# Binder mutations against a HicB-like antitoxin domain protein

The target was a bacterial HicB-like antitoxin of toxin-antitoxin system domain-containing protein.

Target sequence: MRYAVVVEKAGNNYSAYAPDLPGCIATGNTVKEAEQEIREAIKFHIEGLREDGLPVPAPASVVEYLDIAA

Starting minibinder: SRAARRRQQLRNAWAALELLQQFIESGGRPVTSYLRSPEEALEEARALKEAVFGIPYWGEEEREPGFEERVARLKRELEAALAALEELVRRQ

Computed backbone of the complex, before any changes:
Amino acid sequence: MRYAVVVEKAGNNYSAYAPDLPGCIATGNTVKEAEQEIREAIKFHIEGLREDGLPVPAPASVVEYLDIAA
Amino acid sequence: SRAARRRQQLRNAWAALELLQQFIESGGRPVTSYLRSPEEALEEARALKEAVFGIPYWGEEEREPGFEERVARLKRELEAALAALEELVRRQ
């Protein structure tokens, strides 16, 4: 499964979240650390949903980079 | 394991609270695209409260030194964040 992740600068560190998994977020002191934290968060989030007998939302978000003429 | 899952749930809750606190400290200005408005932040804080208050306190994680104090502090800070967010929404 391949989930989109958004990593952003936040205050004095970085945040990461998965748009298709509500409430699945993490923070880290660097971009790489935030990516590592959200990877673990997604893993356990999915495991928790399955253990609770709840559906796992499918990856549905597409991220695009667009060139905008200014 | 259940203990690893509980540890991750607490880590996730602290990360979420940290972002809510940053949003409050900014005066309700978006710090990340995750929290875009006071109303959205309040909804997220309410969902987080429901999740945190529903975490069971009996299990392997509950027996670690300082576990109860960490959860109590999380609850106190989350309730403070909720109050601050409710005020931000009221000022809109």

All structures were computed, and every effect on binding is a prediction rather than a measurement.

## Round 1: p.Arg5Lys/p.Gln22Ile

Grafting p.Arg5Lys/p.Gln22Ile onto the starting binder loosened its predicted grip. In the binder's N-terminal loop, Lys5 kept the salt bridge to target Asp52 but lost target Glu51 and Gly48. In its first helix, Ile22 still lay against target Ala10 but could not hydrogen-bond to target Asn13. The starting design remained the template, the best so far.

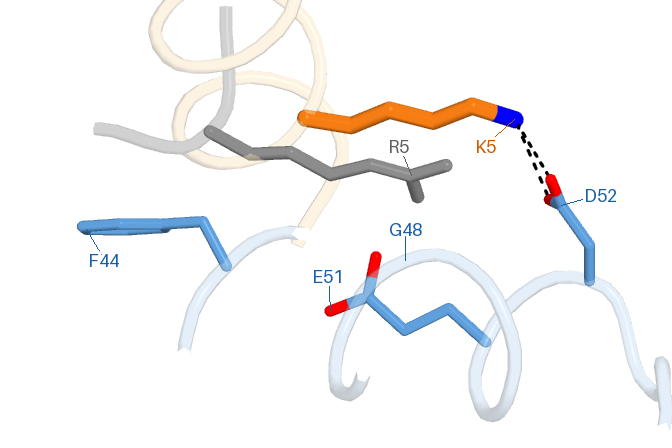
Binder p.Arg5Lys, with the old side chain gray, the new one orange and target Phe44, Gly48, Glu51 and Asp52 blue. The close-ups each come from a single predicted structure, whose polar contacts are dashed; the text goes by what most predictions agree on, which may be fewer bonds.

## Round 2: p.Arg5Asp/p.Gln8Val

In the p.Arg5Asp/p.Gln8Val variant, predicted binding was far weaker than in the template. No reliable complex emerged. Aspartate may have been repelled by target Glu51 and Asp52, the arginine's partners, but binder Gln8, which had rested against target Ala41 and Phe44, was also replaced.

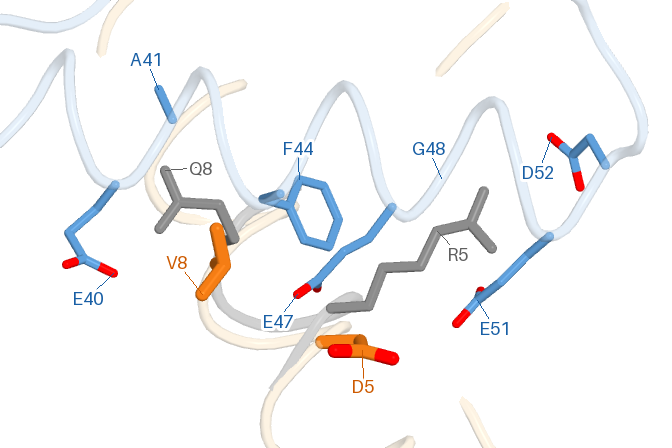
Binder p.Arg5Asp/p.Gln8Val with target Ala41, Phe44, Glu51 and Asp52.

## Round 3: p.Ala4Thr/p.Glu18Leu/p.Ser33Pro

With p.Ala4Thr/p.Glu18Leu/p.Ser33Pro, modelled binding weakened sharply, and the binder could not be placed with confidence. In the template, Ala4 met target Phe44, Glu18 hydrogen-bonded to target Asn13 and Thr27, and loop residue Ser33 bonded to target Glu8 and Tyr17. Leucine and proline side chains cannot form such bonds, a plausible cause.

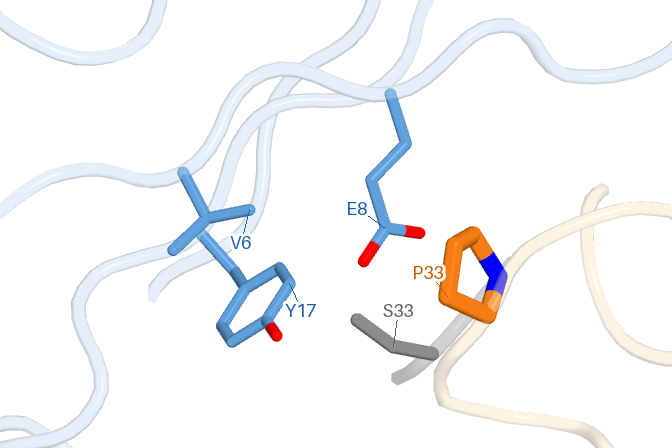
Binder p.Ser33Pro with target Val6, Glu8 and Tyr17.

## Round 4: p.Asn12Gln/p.Ala15Gln

Following p.Asn12Gln/p.Ala15Gln, the binder was predicted to bind more tightly. In its first helix, position 12 traded hydrogen bonds to the backbone of target Gly23 and Ile25 for contact with target Ala41. Where Ala15 had simply rested on target Ala26, the longer, polar Gln15 hydrogen-bonded to target Glu37 and the target Thr27 backbone.

Binder Gln22 and Tyr34 gained bonds to target Gly11 and Ser15, respectively. These gains apparently outweighed contacts lost by binder Ala4 and Arg5, and both mutations entered the template.

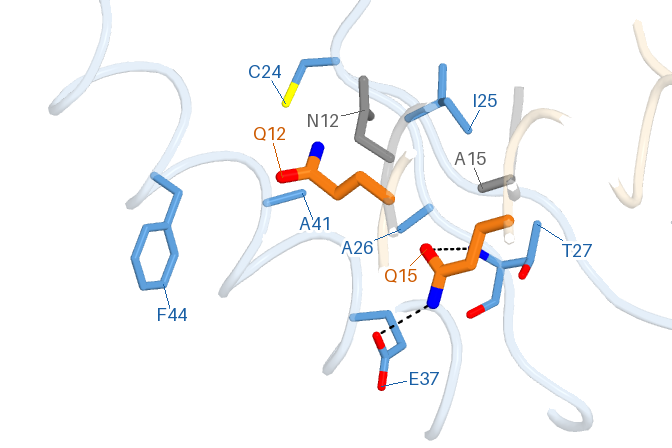
Binder p.Asn12Gln/p.Ala15Gln with target Ile25, Ala26, Thr27, Glu37 and Ala41.

## Round 5: p.Arg11Trp

Predicted binding went down steeply with p.Arg11Trp, which yielded no dependable binding geometry. Arg11, in the binder's first helix, had formed a salt bridge with target Glu37. Losing that charge, adding a bulky ring, or both probably caused the drop.

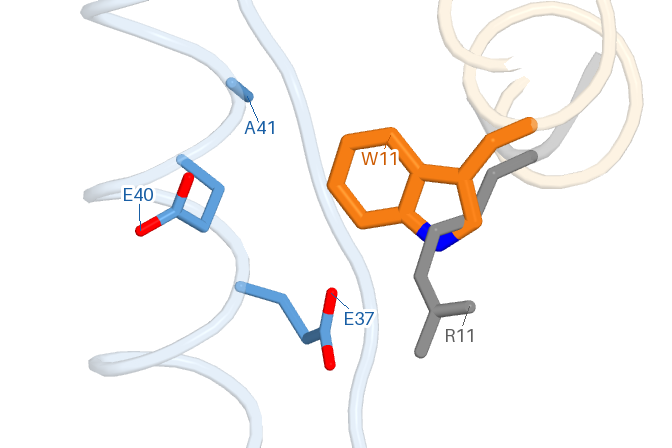
Binder p.Arg11Trp with target Glu37, Glu40 and Ala41.

## Round 6: p.Ala16Phe

Adding p.Ala16Phe to the template improved its modelled grip. Ala16, in the binder's first helix, had only grazed target Ile25, whereas phenylalanine packed against it, probably covering more of that hydrophobic side chain. Binder Gln12 gained a hydrogen bond to the same residue's backbone, and binder Ala4 and Gln15 met target Phe44 and Ala26, respectively. The mutation was carried forward.

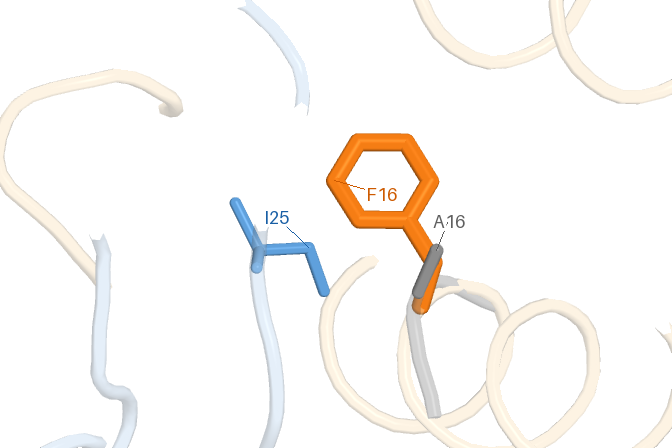
Binder p.Ala16Phe with target Ile25.

## Round 7: p.Gln22His/p.Tyr34Phe

In the p.Gln22His/p.Tyr34Phe variant, computed binding was much weaker than in the template. Binder Gln22 had hydrogen-bonded to the target loop at Gly11, Asn12 and Asn13, while histidine merely brushed target Ala10. In the binder loop after the first helix, Phe34 still lay against target Tyr17 and Ile25 but lacked the hydroxyl for target Ser15. Either polar loss could have contributed.

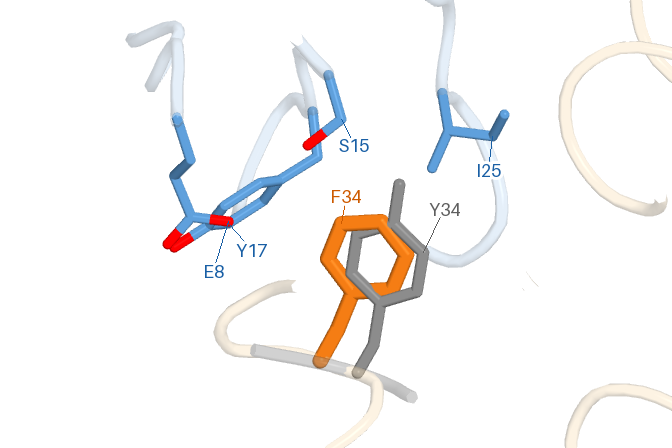
Binder p.Tyr34Phe with target Ser15, Tyr17 and Ile25.

## Round 8: p.Gln22Ala/p.Thr32Gly

With p.Gln22Ala/p.Thr32Gly, predicted binding weakened greatly, and the binder's placement became uncertain. Alanine removed the amide that had engaged target Gly11 through Asn13. Binder Thr32 had made only marginal contact, although glycine may have made its loop more flexible.

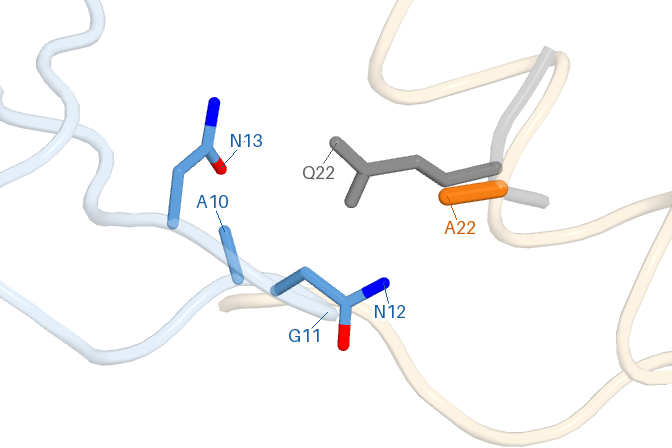
Binder p.Gln22Ala with target Ala10, Gly11, Asn12 and Asn13.

## Round 9: p.Glu18Thr/p.Thr32His/p.Tyr34His

Following p.Glu18Thr/p.Thr32His/p.Tyr34His, the binder was expected to bind far less tightly. Its position 18 stayed peripheral and His32 settled against target Glu8, but His34 lost the tyrosine's contacts with target Ser15, Tyr17 and Ile25. Binder Gln12 and Gln22 also lost bonds to the target backbone, suggesting a wider disturbance.

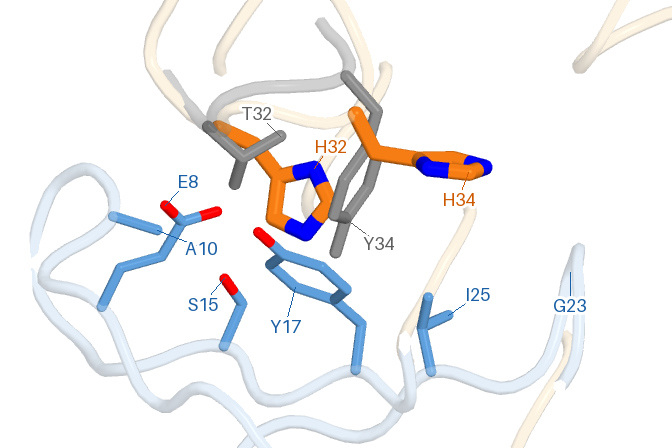
Binder p.Thr32His/p.Tyr34His with target Glu8, Ser15, Tyr17 and Ile25.

## Round 10: p.Gln15Ala/p.Phe16Leu/p.Glu18Asp

Computed binding went down with p.Gln15Ala/p.Phe16Leu/p.Glu18Asp. Binder Ala15 gave up the hydrogen bonds to target Thr27 and Glu37, and the smaller Leu16 scarcely reached target Ile25. A new bond from binder Asp18 to target Asn13 apparently did not compensate.

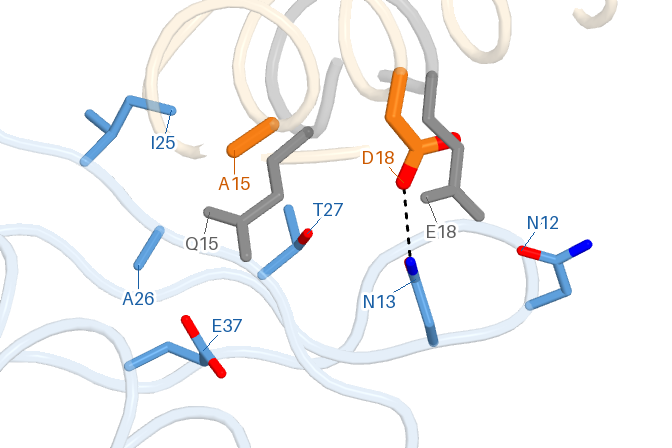
Binder p.Gln15Ala/p.Glu18Asp with target Asn13, Ala26, Thr27 and Glu37.

## Round 11: p.Ala4Gly/p.Gln22Ser

Grafting p.Ala4Gly/p.Gln22Ser onto the template greatly loosened its predicted grip. Binder Gly4 retained only faint contact with target Phe44, and binder Ser22 made no lasting contact. Serine, though polar, was probably too short to reach the target loop that glutamine had held.

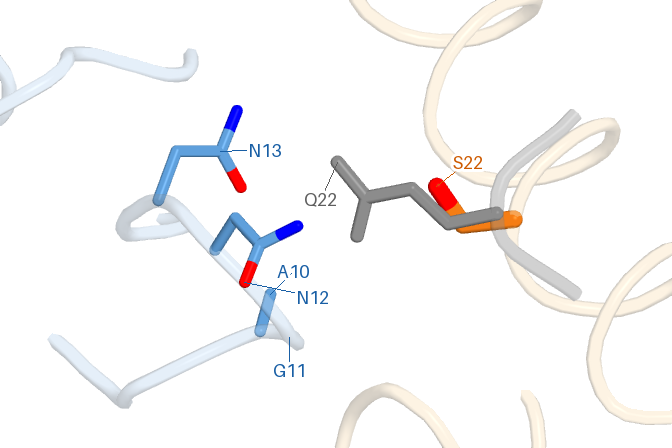
Binder p.Gln22Ser with target Gly11, Asn12 and Asn13.

## Round 12: p.Ile55Lys

In the p.Ile55Lys variant, modelled binding was about as strong as in the template. Neither side chain at this binder loop position steadily touched the target, consistent with a neutral result. Binder Gln22 gained a bond to the target Asn12 backbone without evident benefit, and the mutation was not retained.

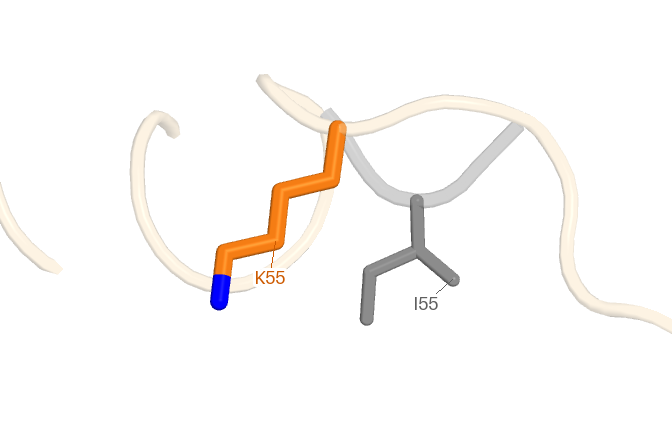
Binder p.Ile55Lys, with no target residue near enough to draw.

## Round 13: p.Trp14Phe/p.Gln15Ala/p.Phe16Leu

With p.Trp14Phe/p.Gln15Ala/p.Phe16Leu, predicted binding weakened severely. Binder Ala15 again lacked the bonds to target Thr27 and Glu37, although Leu16 stayed against target Ile25. Binder Gln12, Gln22 and Tyr34 lost hydrogen bonds too. Binder position 14 had no stable target contact before or after, so the contacts left its role unexplained.

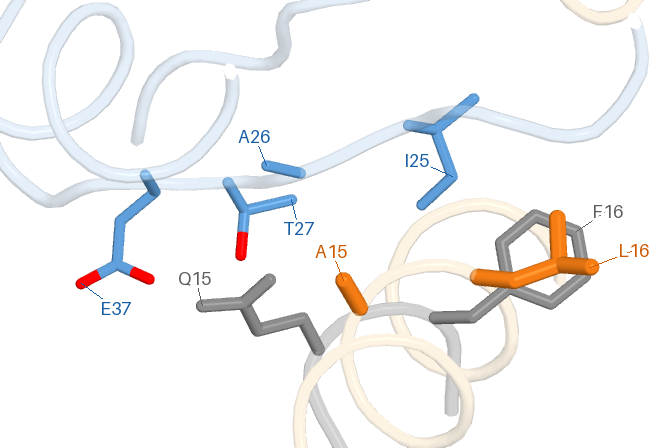
Binder p.Gln15Ala/p.Phe16Leu with target Ile25, Ala26, Thr27 and Glu37.

## Round 14: p.Arg5Thr/p.Gln22Met/p.Tyr34Met

Following p.Arg5Thr/p.Gln22Met/p.Tyr34Met, the binder was predicted to hold the target far less tightly. Its Thr5 lost the salt bridge to target Glu51, and Met22 lost the bonds to target Gly11 through Asn13. Binder Met34 preserved packing with target Tyr17 and Ile25 but not the bond to target Ser15. Nonpolar contact seemed a poor substitute for these polar interactions.

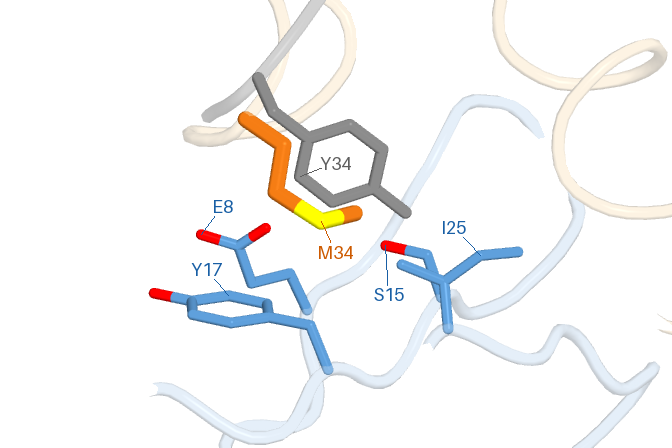
Binder p.Tyr34Met with target Ser15, Tyr17 and Ile25.

## Round 15: p.Gln8Met/p.Arg11His/p.Gln12Val

Modelled binding fell with p.Gln8Met/p.Arg11His/p.Gln12Val. Binder Met8 spread over target Glu40, Ala41 and Phe44, while Val12 met target Phe44 but gave up the bond to the target Ile25 backbone. Binder His11 offered target Glu37 a hydrogen bond in place of a salt bridge. The added packing apparently did not repay the polar losses.

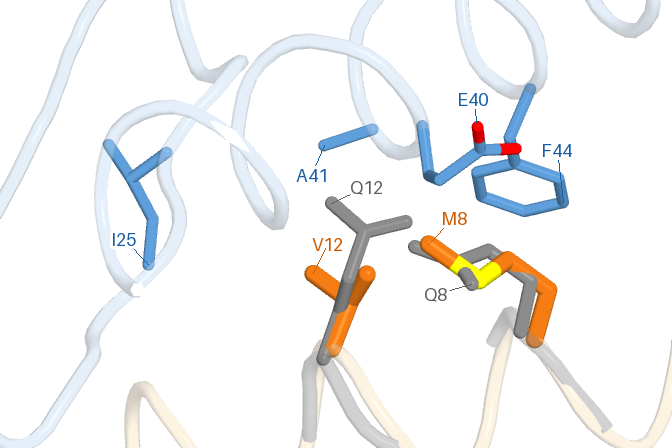
Binder p.Gln8Met/p.Gln12Val with target Ile25, Glu40, Ala41 and Phe44.

## Round 16: p.Ala4Thr/p.Phe16Met/p.Tyr34Leu

Introducing p.Ala4Thr/p.Phe16Met/p.Tyr34Leu into the template loosened its computed grip. Binder Met16 and Leu34 kept the aromatic residues' packing partners, but the bond to target Ser15 disappeared and binder Thr4 left target Phe44. Binder Gln12 and Gln15 lost bonds to the target backbone, perhaps because the helix sat differently.

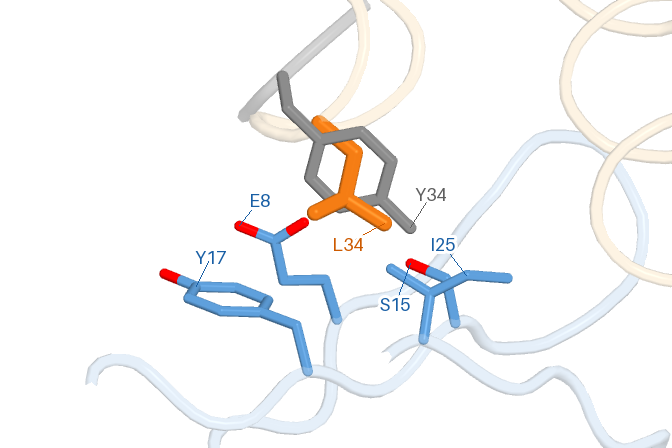
Binder p.Tyr34Leu with target Ser15, Tyr17 and Ile25.

## Round 17: p.Gln15Leu

In the p.Gln15Leu variant, predicted binding was far weaker than in the template, and no trustworthy complex was obtained. Leucine approaches glutamine in size but cannot make its side-chain hydrogen bonds to target Thr27 and Glu37. This isolated mutation suggested that the amide mattered more than bulk.

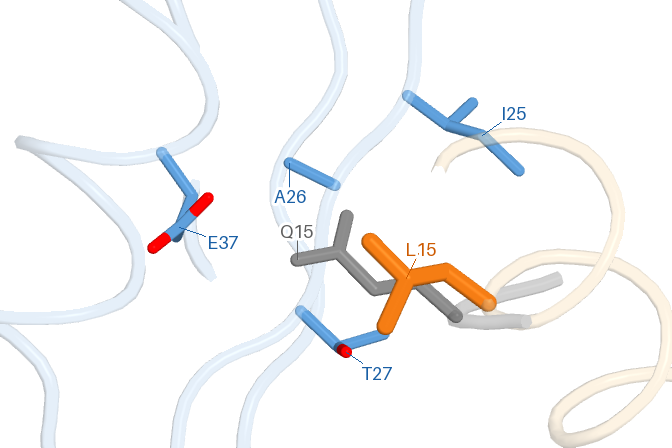
Binder p.Gln15Leu with target Ala26, Thr27 and Glu37.

## Round 18: p.Gln8Tyr/p.Gln9Ser/p.Ala83Glu

With p.Gln8Tyr/p.Gln9Ser/p.Ala83Glu, predicted binding improved, and the binder shifted on the target. Its position 8 left target Phe44, with tyrosine lying against target Gly23 and hydrogen-bonding to that backbone. Binder Ser9, at a previously unengaged position, met target Phe44, while Glu83 in the binder's third helix stayed off the interface.

Binder Arg6 gained contact with target Pro22 and Gly23, and Arg7 with target Gly48, whereas binder Ala4, Arg5 and Val31 lost contacts. The benefit may have come from reseating the N-terminal loop, but no single mutation could be credited. All three entered the template.

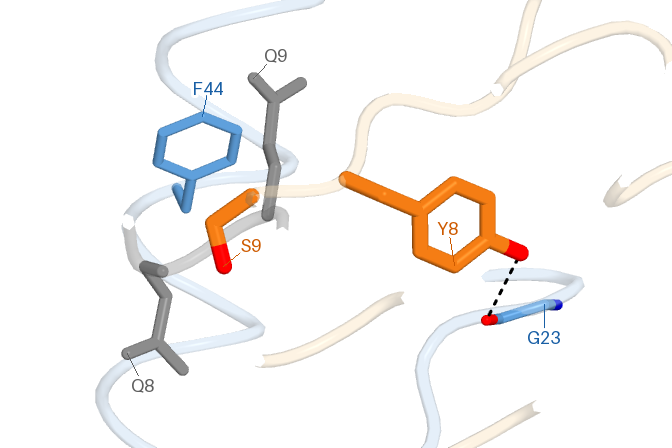
Binder p.Gln8Tyr/p.Gln9Ser with target Gly23 and Phe44, the old binder superimposed on the new pose.

## Round 19: p.Gln12Ile/p.Gln15Asp

Following p.Gln12Ile/p.Gln15Asp, the binder was expected to bind much less tightly. Its Ile12 kept contact with target Ala41 and added target Phe44. Binder Asp15 retained the bond to the target Thr27 backbone but lost target Ala26 and Glu37, and like charges may have repelled at the latter. Binder Thr32 also lost its bond to target Glu8. The template was kept.

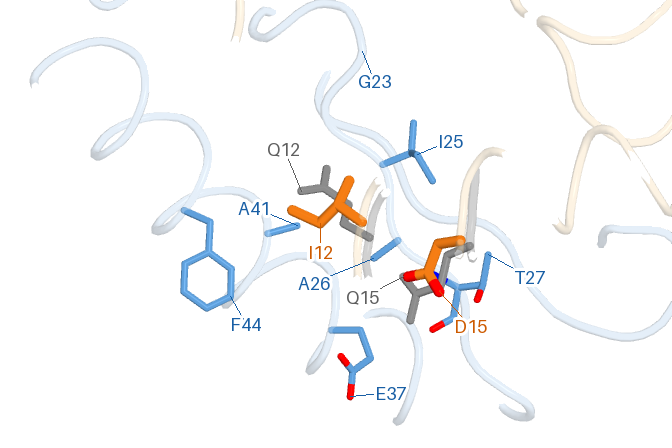
Binder p.Gln12Ile/p.Gln15Asp with target Thr27, Glu37, Ala41 and Phe44.

## The resulting design

The best design came from round 18 and carried p.Gln8Tyr/p.Gln9Ser/p.Asn12Gln/p.Ala15Gln/p.Ala16Phe/p.Ala83Glu. Its interface was modelled with confidence, and its predicted binding far exceeded that of the starting binder.

Final sequence: SRAARRRYSLRQAWQFLELLQQFIESGGRPVTSYLRSPEEALEEARALKEAVFGIPYWGEEEREPGFEERVARLKRELEAALEALEELVRRQ

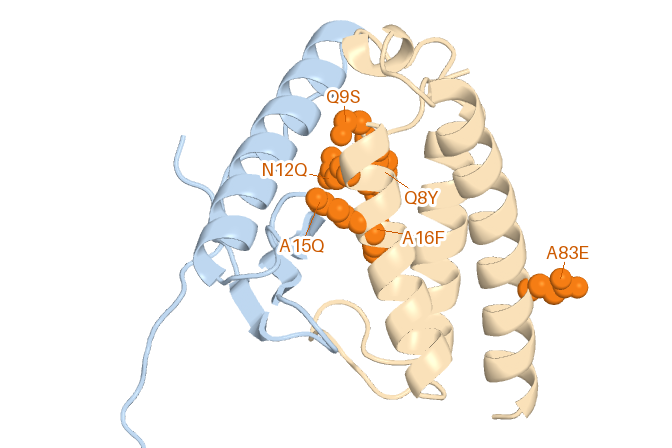
The whole final complex, with the target pale blue, the binder pale orange and side chains that differ from the start as orange spheres.

## What the predictions favored

The predictions favored a binder helix that combined well-placed polar groups with hydrophobic cover for target Ile25. Single mutations gave the clearest support for three binder residues: positively charged Arg11 opposite target Glu37, the Gln15 amide linking target Glu37 and the target Thr27 backbone, and aromatic Phe16 against target Ile25. Binder Leu19 also covered target Ser15, Ile25 and Thr27 but was never varied.

Combined mutations pointed less directly to a long amide at binder position 22 for target Gly11 and Asn13, serine at 33 for target Glu8 and Tyr17, and tyrosine at 34, which offered both a ring for target Tyr17 and Ile25 and a hydrogen-bonding hydroxyl. In the binder's N-terminal loop, the favored arrangement put Tyr8 by target Gly23, Ser9 by target Phe44 and Arg7 in a salt bridge with target Asp52.

The predictions disfavored variants that shortened binder Gln15 or Gln22, made them hydrophobic, or replaced binder Arg11, Phe16 or Tyr34. Those with aspartate at binder position 5 or 15, near acidic target residues, also fared badly. Extra nonpolar contact was not favored when it came with a weakened polar link to target Glu37.